Side-chain substitutions in a minibinder against a viral methyltransferase

A binder that covers a surface of mixed chemistry must enclose its nonpolar side chains without stranding its polar groups away from water. The site considered here, on a methyltransferase from a viral metagenome, poses this problem: aromatic and aliphatic side chains lie among charged residues and loop backbone. The starting design is a minibinder of 78 residues that meets the site with its strands and connecting loops.

Target sequence, possibly a single domain of the protein: MIHLFCGGRSSLNKLNEELDGLKVVINFGFLYCKKFDILFWGDTIVGDKLKEIYIEKPSFKLVALEKHGGKASDWVDEYYAYKFGVFTTVWALMWLRERYDDDIYVYGLDGDGIAYYDKAVEQNSVEERIRGLKICYSQLDALPKAGIYNMNLNSPYKGFEFCR

Starting binder sequence: MLYLEAKSEDGSFTFFIAQDEDENIYYLTAIFKKDGKEYALPPIEVDDSEKTAEEALEEYVEKVKKGDYDEKKILRLN

The two are predicted to dock like this:
Amino acid sequence: MIHLFCGGRSSLNKLNEELDGLKVVINFGFLYCKKFDILFWGDTIVGDKLKEIYIEKPSFKLVALEKHGGKASDWVDEYYAYKFGVFTTVWALMWLRERYDDDIYVYGLDGDGIAYYDKAVEQNSVEERIRGLKICYSQLDALPKAGIYNMNLNSPYKGFEFCR
Amino acid sequence: MLYLEAKSEDGSFTFFIAQDEDENIYYLTAIFKKDGKEYALPPIEVDDSEKTAEEALEEYVEKVKKGDYDEKKILRLN
């Protein structure tokens, strides 16, 4: 089992729960999740923040989009080469499907343009983020969907099977 | 961050652009459908200092119309 925590606020319901399998957090989610296995990021400023907070390389696995390691570039365990999409969620799902055969449970596909870690960074306007999320969902629809589950039963994204 | 989407006149291509302000570039890519399958063109990066996103997208649309991309690097998505 793989648990992928995206930035949507519904992620908070399970973010700090003990779960069986791999726990994957994206971007600034590492500031809010107490225990996880993998951090995946697409923005250079996440790598910069890691170096600001940690004195030495943290124990969780560090995976970054190629060229986007930031100040933490020497700590990155694996770089992901850009192939498709413009959103960290899309890249993380592609990376996970390339590495693992396990089912993927996706949290925080909320569509409302609000991330639980919004206070940690300057953000685009809500309207711009909502427009971006619609594009993100069209990109998700282009990916294989078997074994990927949407853990938000109220999600506007209908492409993945819902799971309770 | 700026995100734009556009479609070709016949609807066969969907184009995406995003601005990466940290790297000062536009990412550009496209998807197309052929024989019921979806494919992504290899992405390109364009310097954001000399063009607007709209200009970069328009130029990319023209490149794709002319078939100006590496067919060997087309990625099947599904």

All structures and all changes in binding described here are computational predictions, and none has been checked by experiment. Each variant is built from and compared with the baseline, the highest-ranked design up to that point.

(1) Glu5 to Lys, in the binder's first strand, ranks lower and is not kept. The glutamate rests against target Ile135, whereas the lysine variant cannot be placed reliably on the target. Charge reversal may be responsible, but there are no dependable new contacts to test that idea against.

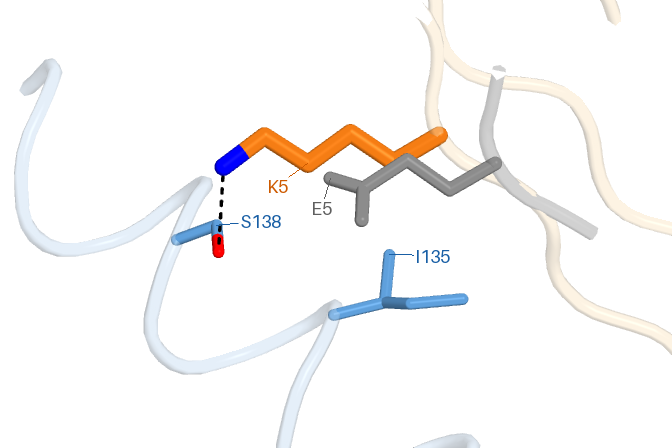
Glu5 to Lys near target Ile135 and Ser138, with the old side chain gray, the new one orange and target residues blue. In every panel, a dashed line is a polar contact in that particular model; the description keeps to bonds found in a majority of the models.

(2) Glu5 to Ala also ranks lower, and the starting design remains the baseline. Again the binding mode is uncertain. Alanine adds no positive charge, so the simpler inference from both variants is that glutamate supplies something useful, perhaps a side chain that reaches Ile135 of the target and ends in a carboxylate.

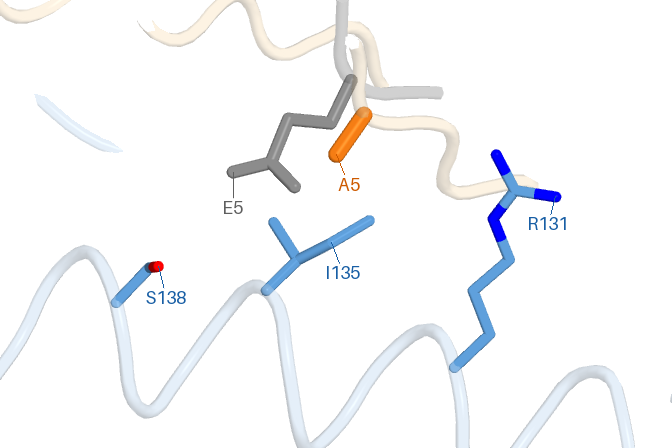
Glu5 to Ala, with target Arg131, Ile135 and Ser138.

(3) Tyr3 to Trp, in the first strand, is predicted to be tolerated, leaving the ranking about level and the baseline unchanged. Tyrosine lies against target Val86, Phe87 and Gly132, and its backbone hydrogen-bonds to Arg131. Tryptophan keeps only the Val86 and Phe87 contacts but bonds to the Val86 backbone, while binder Asp22 gains a hydrogen bond to target Thr44. Gains and losses appear to cancel.

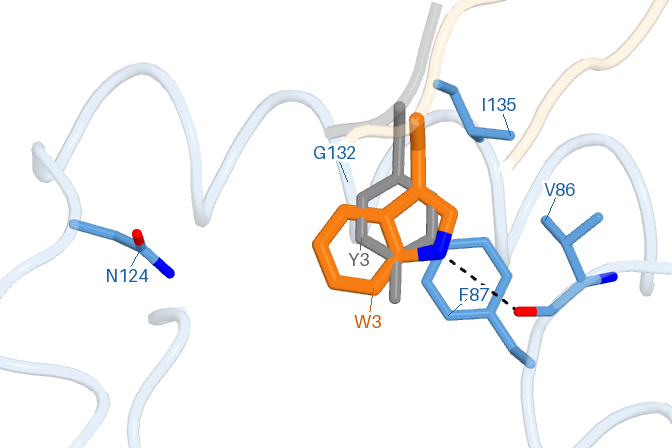
Tyr3 to Trp among target Val86, Phe87 and Gly132.

(4) Glu23 to Ser and Asn78 to Trp, both in binder loops, together give a predicted loss and are discarded. In the baseline, Glu23 leans on target His68 and Asn78 only grazes target Ala142. The variant has no well-defined placement, and the loss cannot be assigned to either substitution.

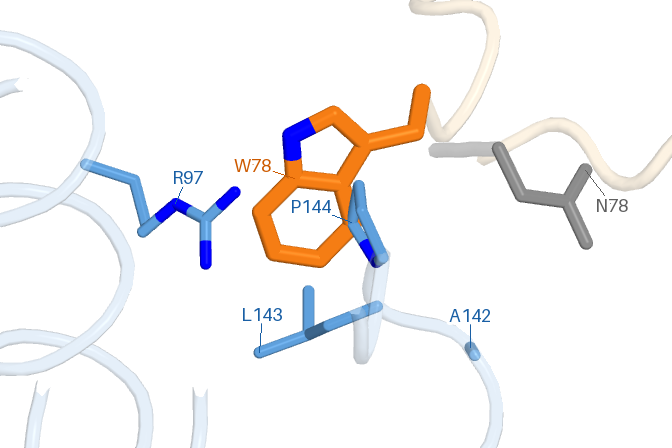
Asn78 to Trp, overlaid on the baseline pose, with target Ala142, Leu143 and Pro144.

(5) With Glu38 to Asn, in the fourth strand, predicted affinity increases, and the variant becomes the baseline. Both residues touch target Ala142, but asparagine also hydrogen-bonds to its backbone. An amide can donate a hydrogen bond where a carboxylate cannot, which plausibly suits this end of a target helix. Binder Asn78 also comes to rest against target Pro144.

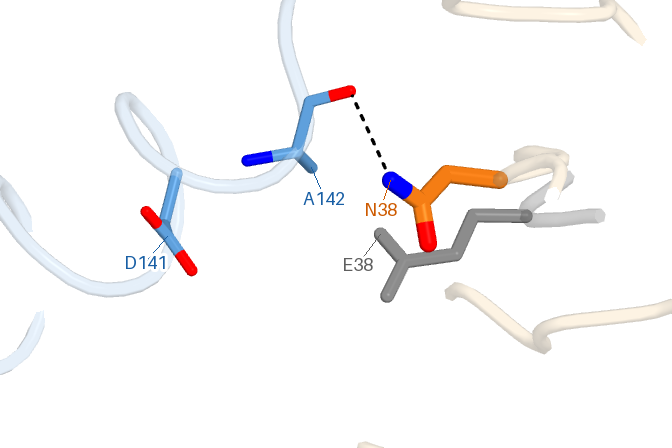
Glu38 to Asn beside target Asp141 and Ala142.

(6) Pro43 to Glu, in a binder loop, is predicted to be damaging and is dropped. Proline contacts both Tyr82 and Lys83 of the target. Glutamate retains only Tyr82 and forms no salt bridge with the lysine, and binder Tyr27 loses its own contact with Tyr82. The compact, rigid proline probably fits this target loop better than a flexible acid.

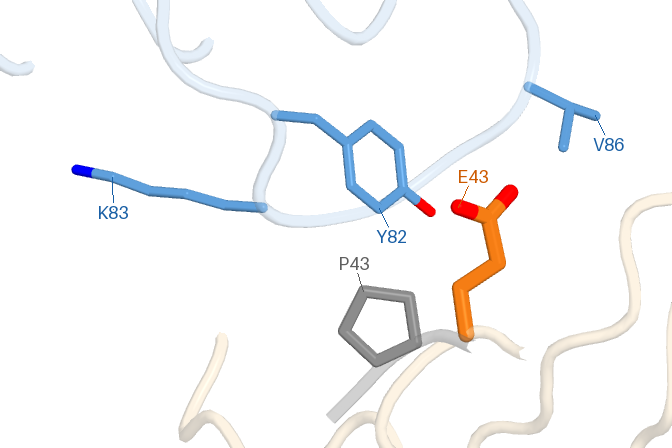
Pro43 to Glu, with target Tyr82, Lys83 and Val86.

(7) Thr29 to Tyr, in the third strand, ranks lower, so threonine stays. The threonine scarcely reaches target Tyr82, whereas tyrosine covers target Phe84, Gly85 and Val86 and hydrogen-bonds to Gln139. However, binder Glu5 loses contact with target Ile135. The ring may displace the neighboring interface, but the added contacts alone would not suggest a loss.

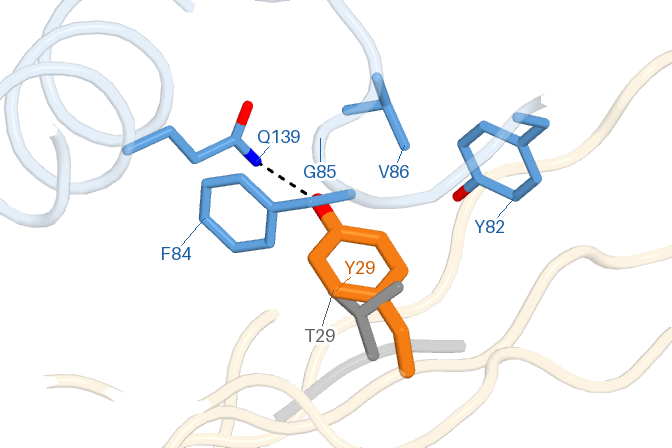
Thr29 to Tyr near target Tyr82, Phe84, Gly85, Val86 and Gln139.

(8) For Tyr3 to Asp, predicted affinity decreases, and the substitution is not retained. The ring's packing against target Val86, Phe87 and Gly132 gives way to glancing contacts with Phe87 and Ile135, and binder Met1 loses its backbone hydrogen bond to target Asn124. A short, charged side chain seems a poor cover for a nonpolar patch that accepts either tyrosine or tryptophan.

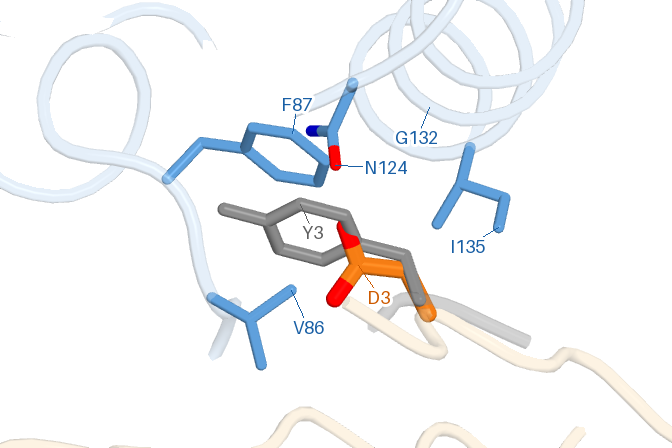
Tyr3 to Asp, with target Val86, Phe87, Gly132 and Ile135.

(9) Thr29 to Glu gives a large predicted gain and is carried forward as the baseline. Where threonine makes almost no contact, glutamate lies along target Phe84 and Gly85 and hydrogen-bonds to Tyr82, Gln139 and the Gly85 backbone. Tyrosine also fills this space without benefit, so the likely advantage is a slender side chain whose carboxylate accepts hydrogen bonds from both the target loop and the adjacent helix.

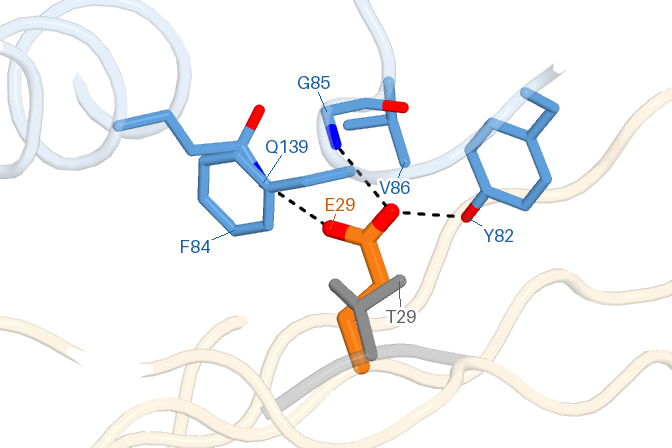
Thr29 to Glu among target Tyr82, Phe84, Gly85 and Gln139.

(10) Asn38 to Val and Asn78 to Leu together rank far lower and are set aside. The baseline asparagines contact target Ala142 and Pro144, respectively, and the variant yields no trustworthy model of the complex. Valine cannot reproduce the side-chain hydrogen bond to the Ala142 backbone, which may contribute, although the effects of the two substitutions cannot be separated.

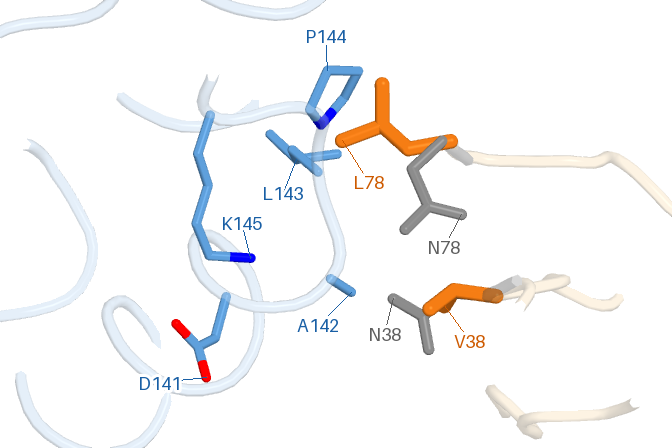
Asn38 to Val and Asn78 to Leu, overlaid on the baseline pose, near target Asp141, Ala142 and Pro144.

(11) Ala18 to Gln, in the second strand, brings a predicted loss, and the baseline stands. Glutamine touches target Val86 just as alanine does but finds no partner for its amide, and binder Phe16 loses contact with target Ser138. There may be little room here for a longer polar side chain.

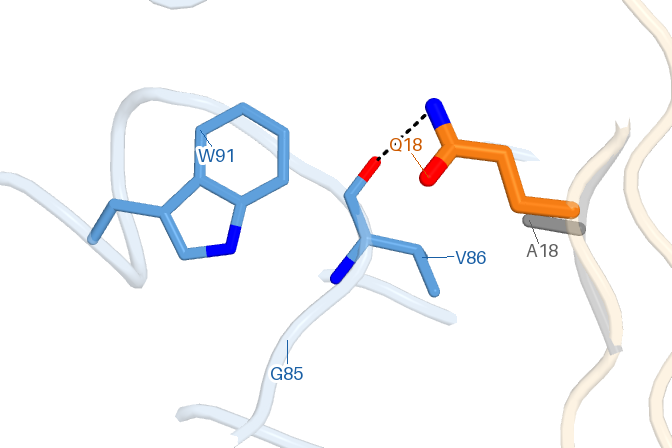
Ala18 to Gln, with target Gly85, Val86 and Trp91.

(12) Phe16 to Tyr and Ala18 to Gly, both in the second strand, are predicted to be advantageous together and enter the baseline. Tyrosine preserves the ring's contacts with target Phe84, Ile135, Ser138 and Gln139 and adds a hydrogen bond to Ser138, while glycine gives up most of the contact with Val86. Binder Asp22 now touches target His68 but also approaches the like charge of target Asp43. The new hydroxyl is a plausible source of the gain, though neither substitution is examined alone.

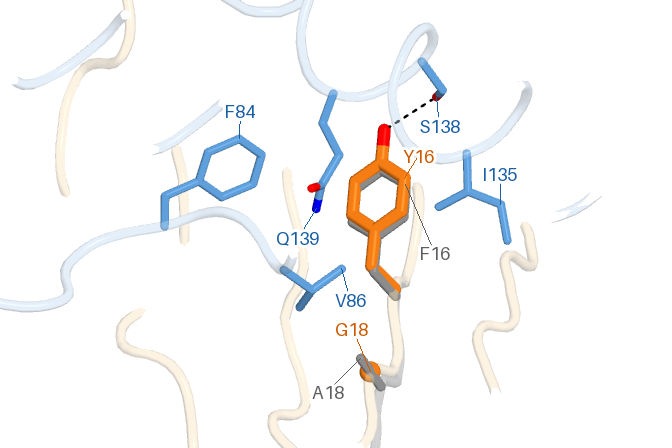
Phe16 to Tyr and Ala18 to Gly, with target Phe84, Val86, Ile135, Ser138 and Gln139.

(13) Tyr27 to Lys, in the third strand, and Asn78 to Ser, at the C-terminus, jointly rank higher, and both are carried forward. Lysine lies against target Tyr82 as the tyrosine does, and serine takes over the asparagine's contact with target Pro144. These unchanged partners do not explain the gain or show which substitution provides it.

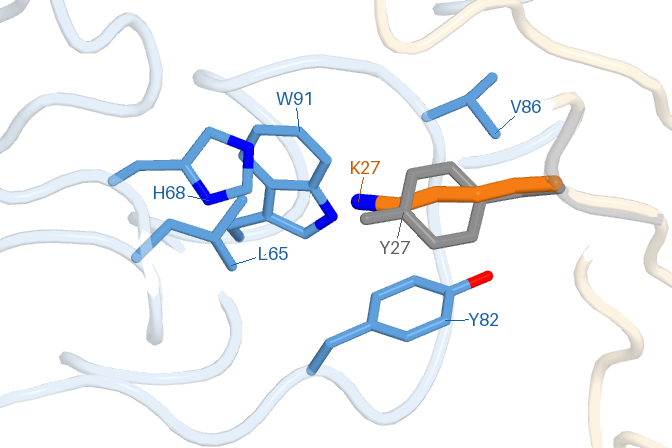
Tyr27 to Lys near target His68, Tyr82 and Trp91.

(14) With Tyr16 to Gln, predicted affinity decreases sharply, and tyrosine is retained. In the baseline its ring sits among target Phe84, Ile135, Ser138 and Gln139, and it hydrogen-bonds to both the side chain and backbone of Ser138. The glutamine variant has no reliable docked position. Since phenylalanine also occupies this spot well, aromatic packing probably matters more than hydrogen-bonding ability alone.

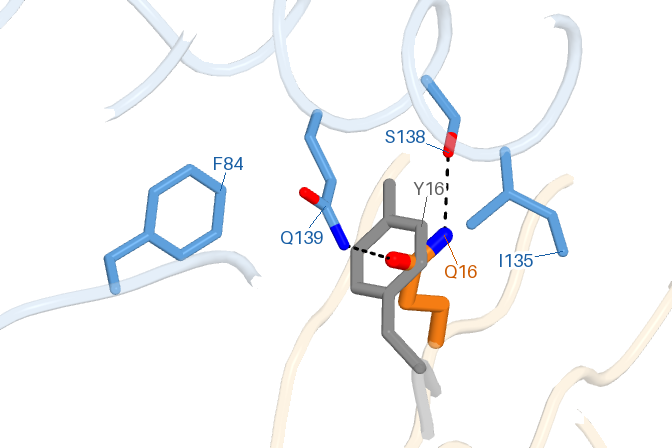
Tyr16 to Gln among target Phe84, Ile135, Ser138 and Gln139.

(15) Glu5 to Leu combined with Glu29 to Asp gives a large predicted loss, and neither is kept. In the baseline, Glu5 contacts target Ile135 and hydrogen-bonds to Ser138, whereas leucine merely brushes Arg131. Aspartate keeps the bonds to target Tyr82 and the Gly85 backbone but, being shorter than glutamate, misses Gln139. The first strand also appears to shift: binder Leu2 and Leu4 gain contacts, while binder Tyr3 leaves target Val86 and Phe87. Binder Tyr16 loses its packing against target Ser138 as well. Either substitution, or both, could be responsible.

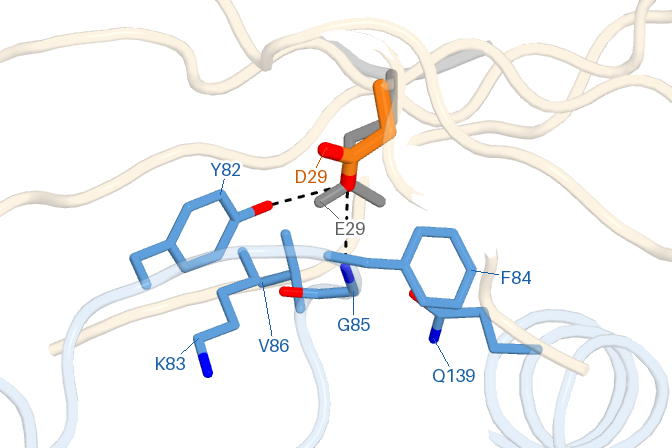
Glu29 to Asp, with target Tyr82, Phe84, Gly85 and Gln139.

(16) Leu77 to Gln, in the C-terminal loop, is predicted to be highly damaging and is discarded. Leucine spans target Phe84 and Ala142, and with glutamine the placement of the binder becomes uncertain. The two side chains are similar in size, which suggests that this contact depends on nonpolar character.

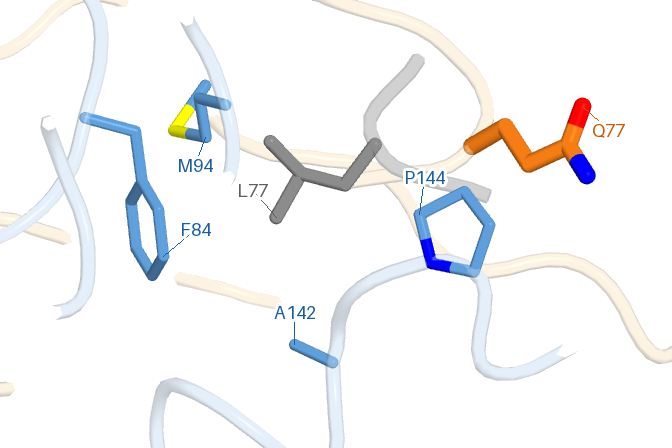
Leu77 to Gln, overlaid on the baseline pose, with target Phe84, Met94, Ala142 and Pro144.

(17) Asp20 to Asn, in the second strand, ranks lower and is not adopted. Aspartate hydrogen-bonds to target His68, whereas asparagine bonds to target Asp43. Binder Glu23 takes up His68, binder Asp22 moves away from the charge of Asp43, and binder Asp22 and Lys27 gain contacts with target Ile45 and Trp91, respectively. Against this, the bonds from binder Tyr16 and Asp22 to the backbones of target Ser138 and Thr44 disappear. The original network seems preferable, although the contacts do not clearly show why.

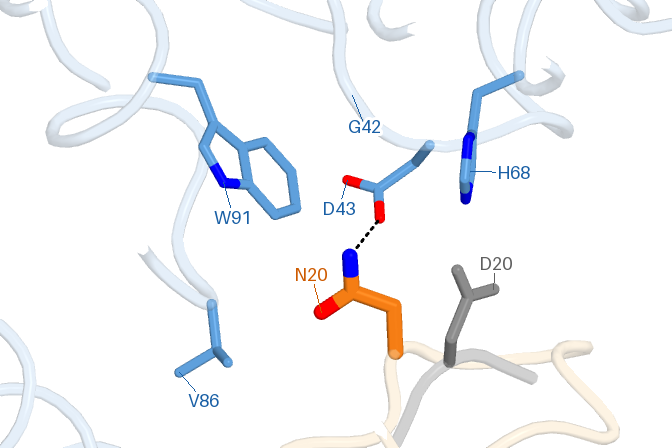
Asp20 to Asn near target Gly42, Asp43 and His68.

(18) Tyr3 to Phe leaves predicted affinity essentially unchanged, and the baseline keeps tyrosine. The ring still covers target Val86 and Phe87, although the backbone hydrogen bond to target Arg131 is lost, as is the bond from binder Tyr16 to the backbone of target Ser138. Taken with the tryptophan and aspartate variants, this suggests that the ring matters and the hydroxyl is dispensable.

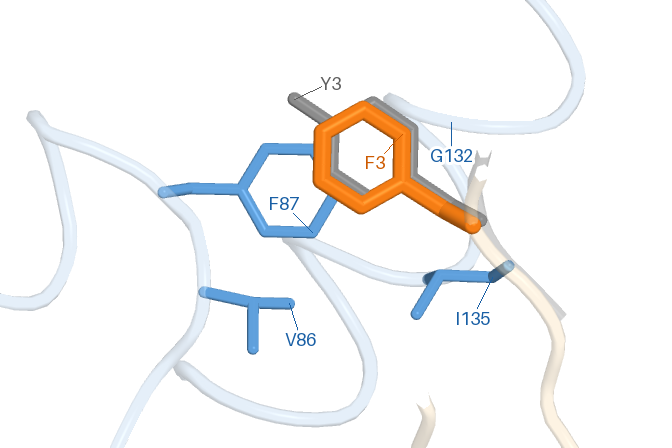
Tyr3 to Phe, with target Val86, Phe87, Gly132 and Ile135.

The best design overall is variant 13, which carries Phe16 to Tyr, Ala18 to Gly, Tyr27 to Lys, Thr29 to Glu, Glu38 to Asn and Asn78 to Ser. It ranks far higher than the starting design, and its interface is predicted with confidence.

Final binder sequence: MLYLEAKSEDGSFTFYIGQDEDENIYKLEAIFKKDGKNYALPPIEVDDSEKTAEEALEEYVEKVKKGDYDEKKILRLS

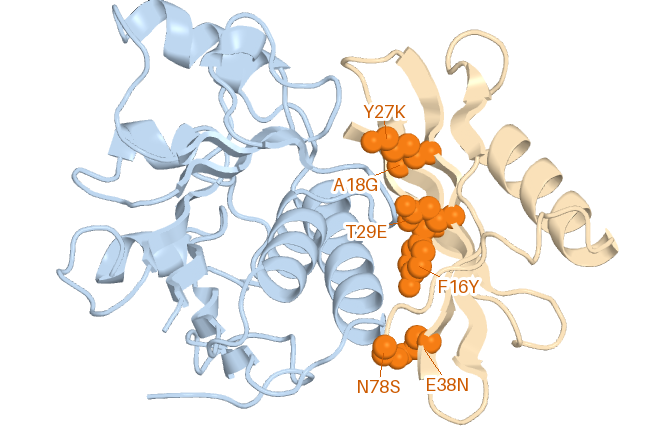
The final complex, with the target pale blue, the binder pale orange and the side chains that differ from the start as orange spheres.

The predictions favor a binder that covers the target's nonpolar patches and supplies well-matched polar groups beside them. The nonpolar contacts call for an aromatic ring at binder position 3 over target Val86 and Phe87, another at position 16 between target Phe84 and Ile135, and leucine at position 77 against target Phe84 and Ala142. At position 16, tyrosine can also bond to target Ser138.

Among polar residues, the clearest predicted benefit comes from glutamate at binder position 29, which links target Tyr82, Gly85 and Gln139. The predictions also favor asparagine at 38 for the target's Ala142 backbone, glutamate at 5 for its Ile135 and Ser138, and aspartate at 20 for its His68. Proline at 43 and a small residue at 18 appear to fit best, while Gly18, Lys27 and Ser78 of the binder are supported only as parts of paired substitutions.

The changes to avoid, on these predictions, are replacing the rings or the leucine with small or nonaromatic polar side chains, removing the acids at binder positions 5 and 20, and placing glutamine at 18 or tyrosine at 29, where added bulk coincides with lost contacts elsewhere.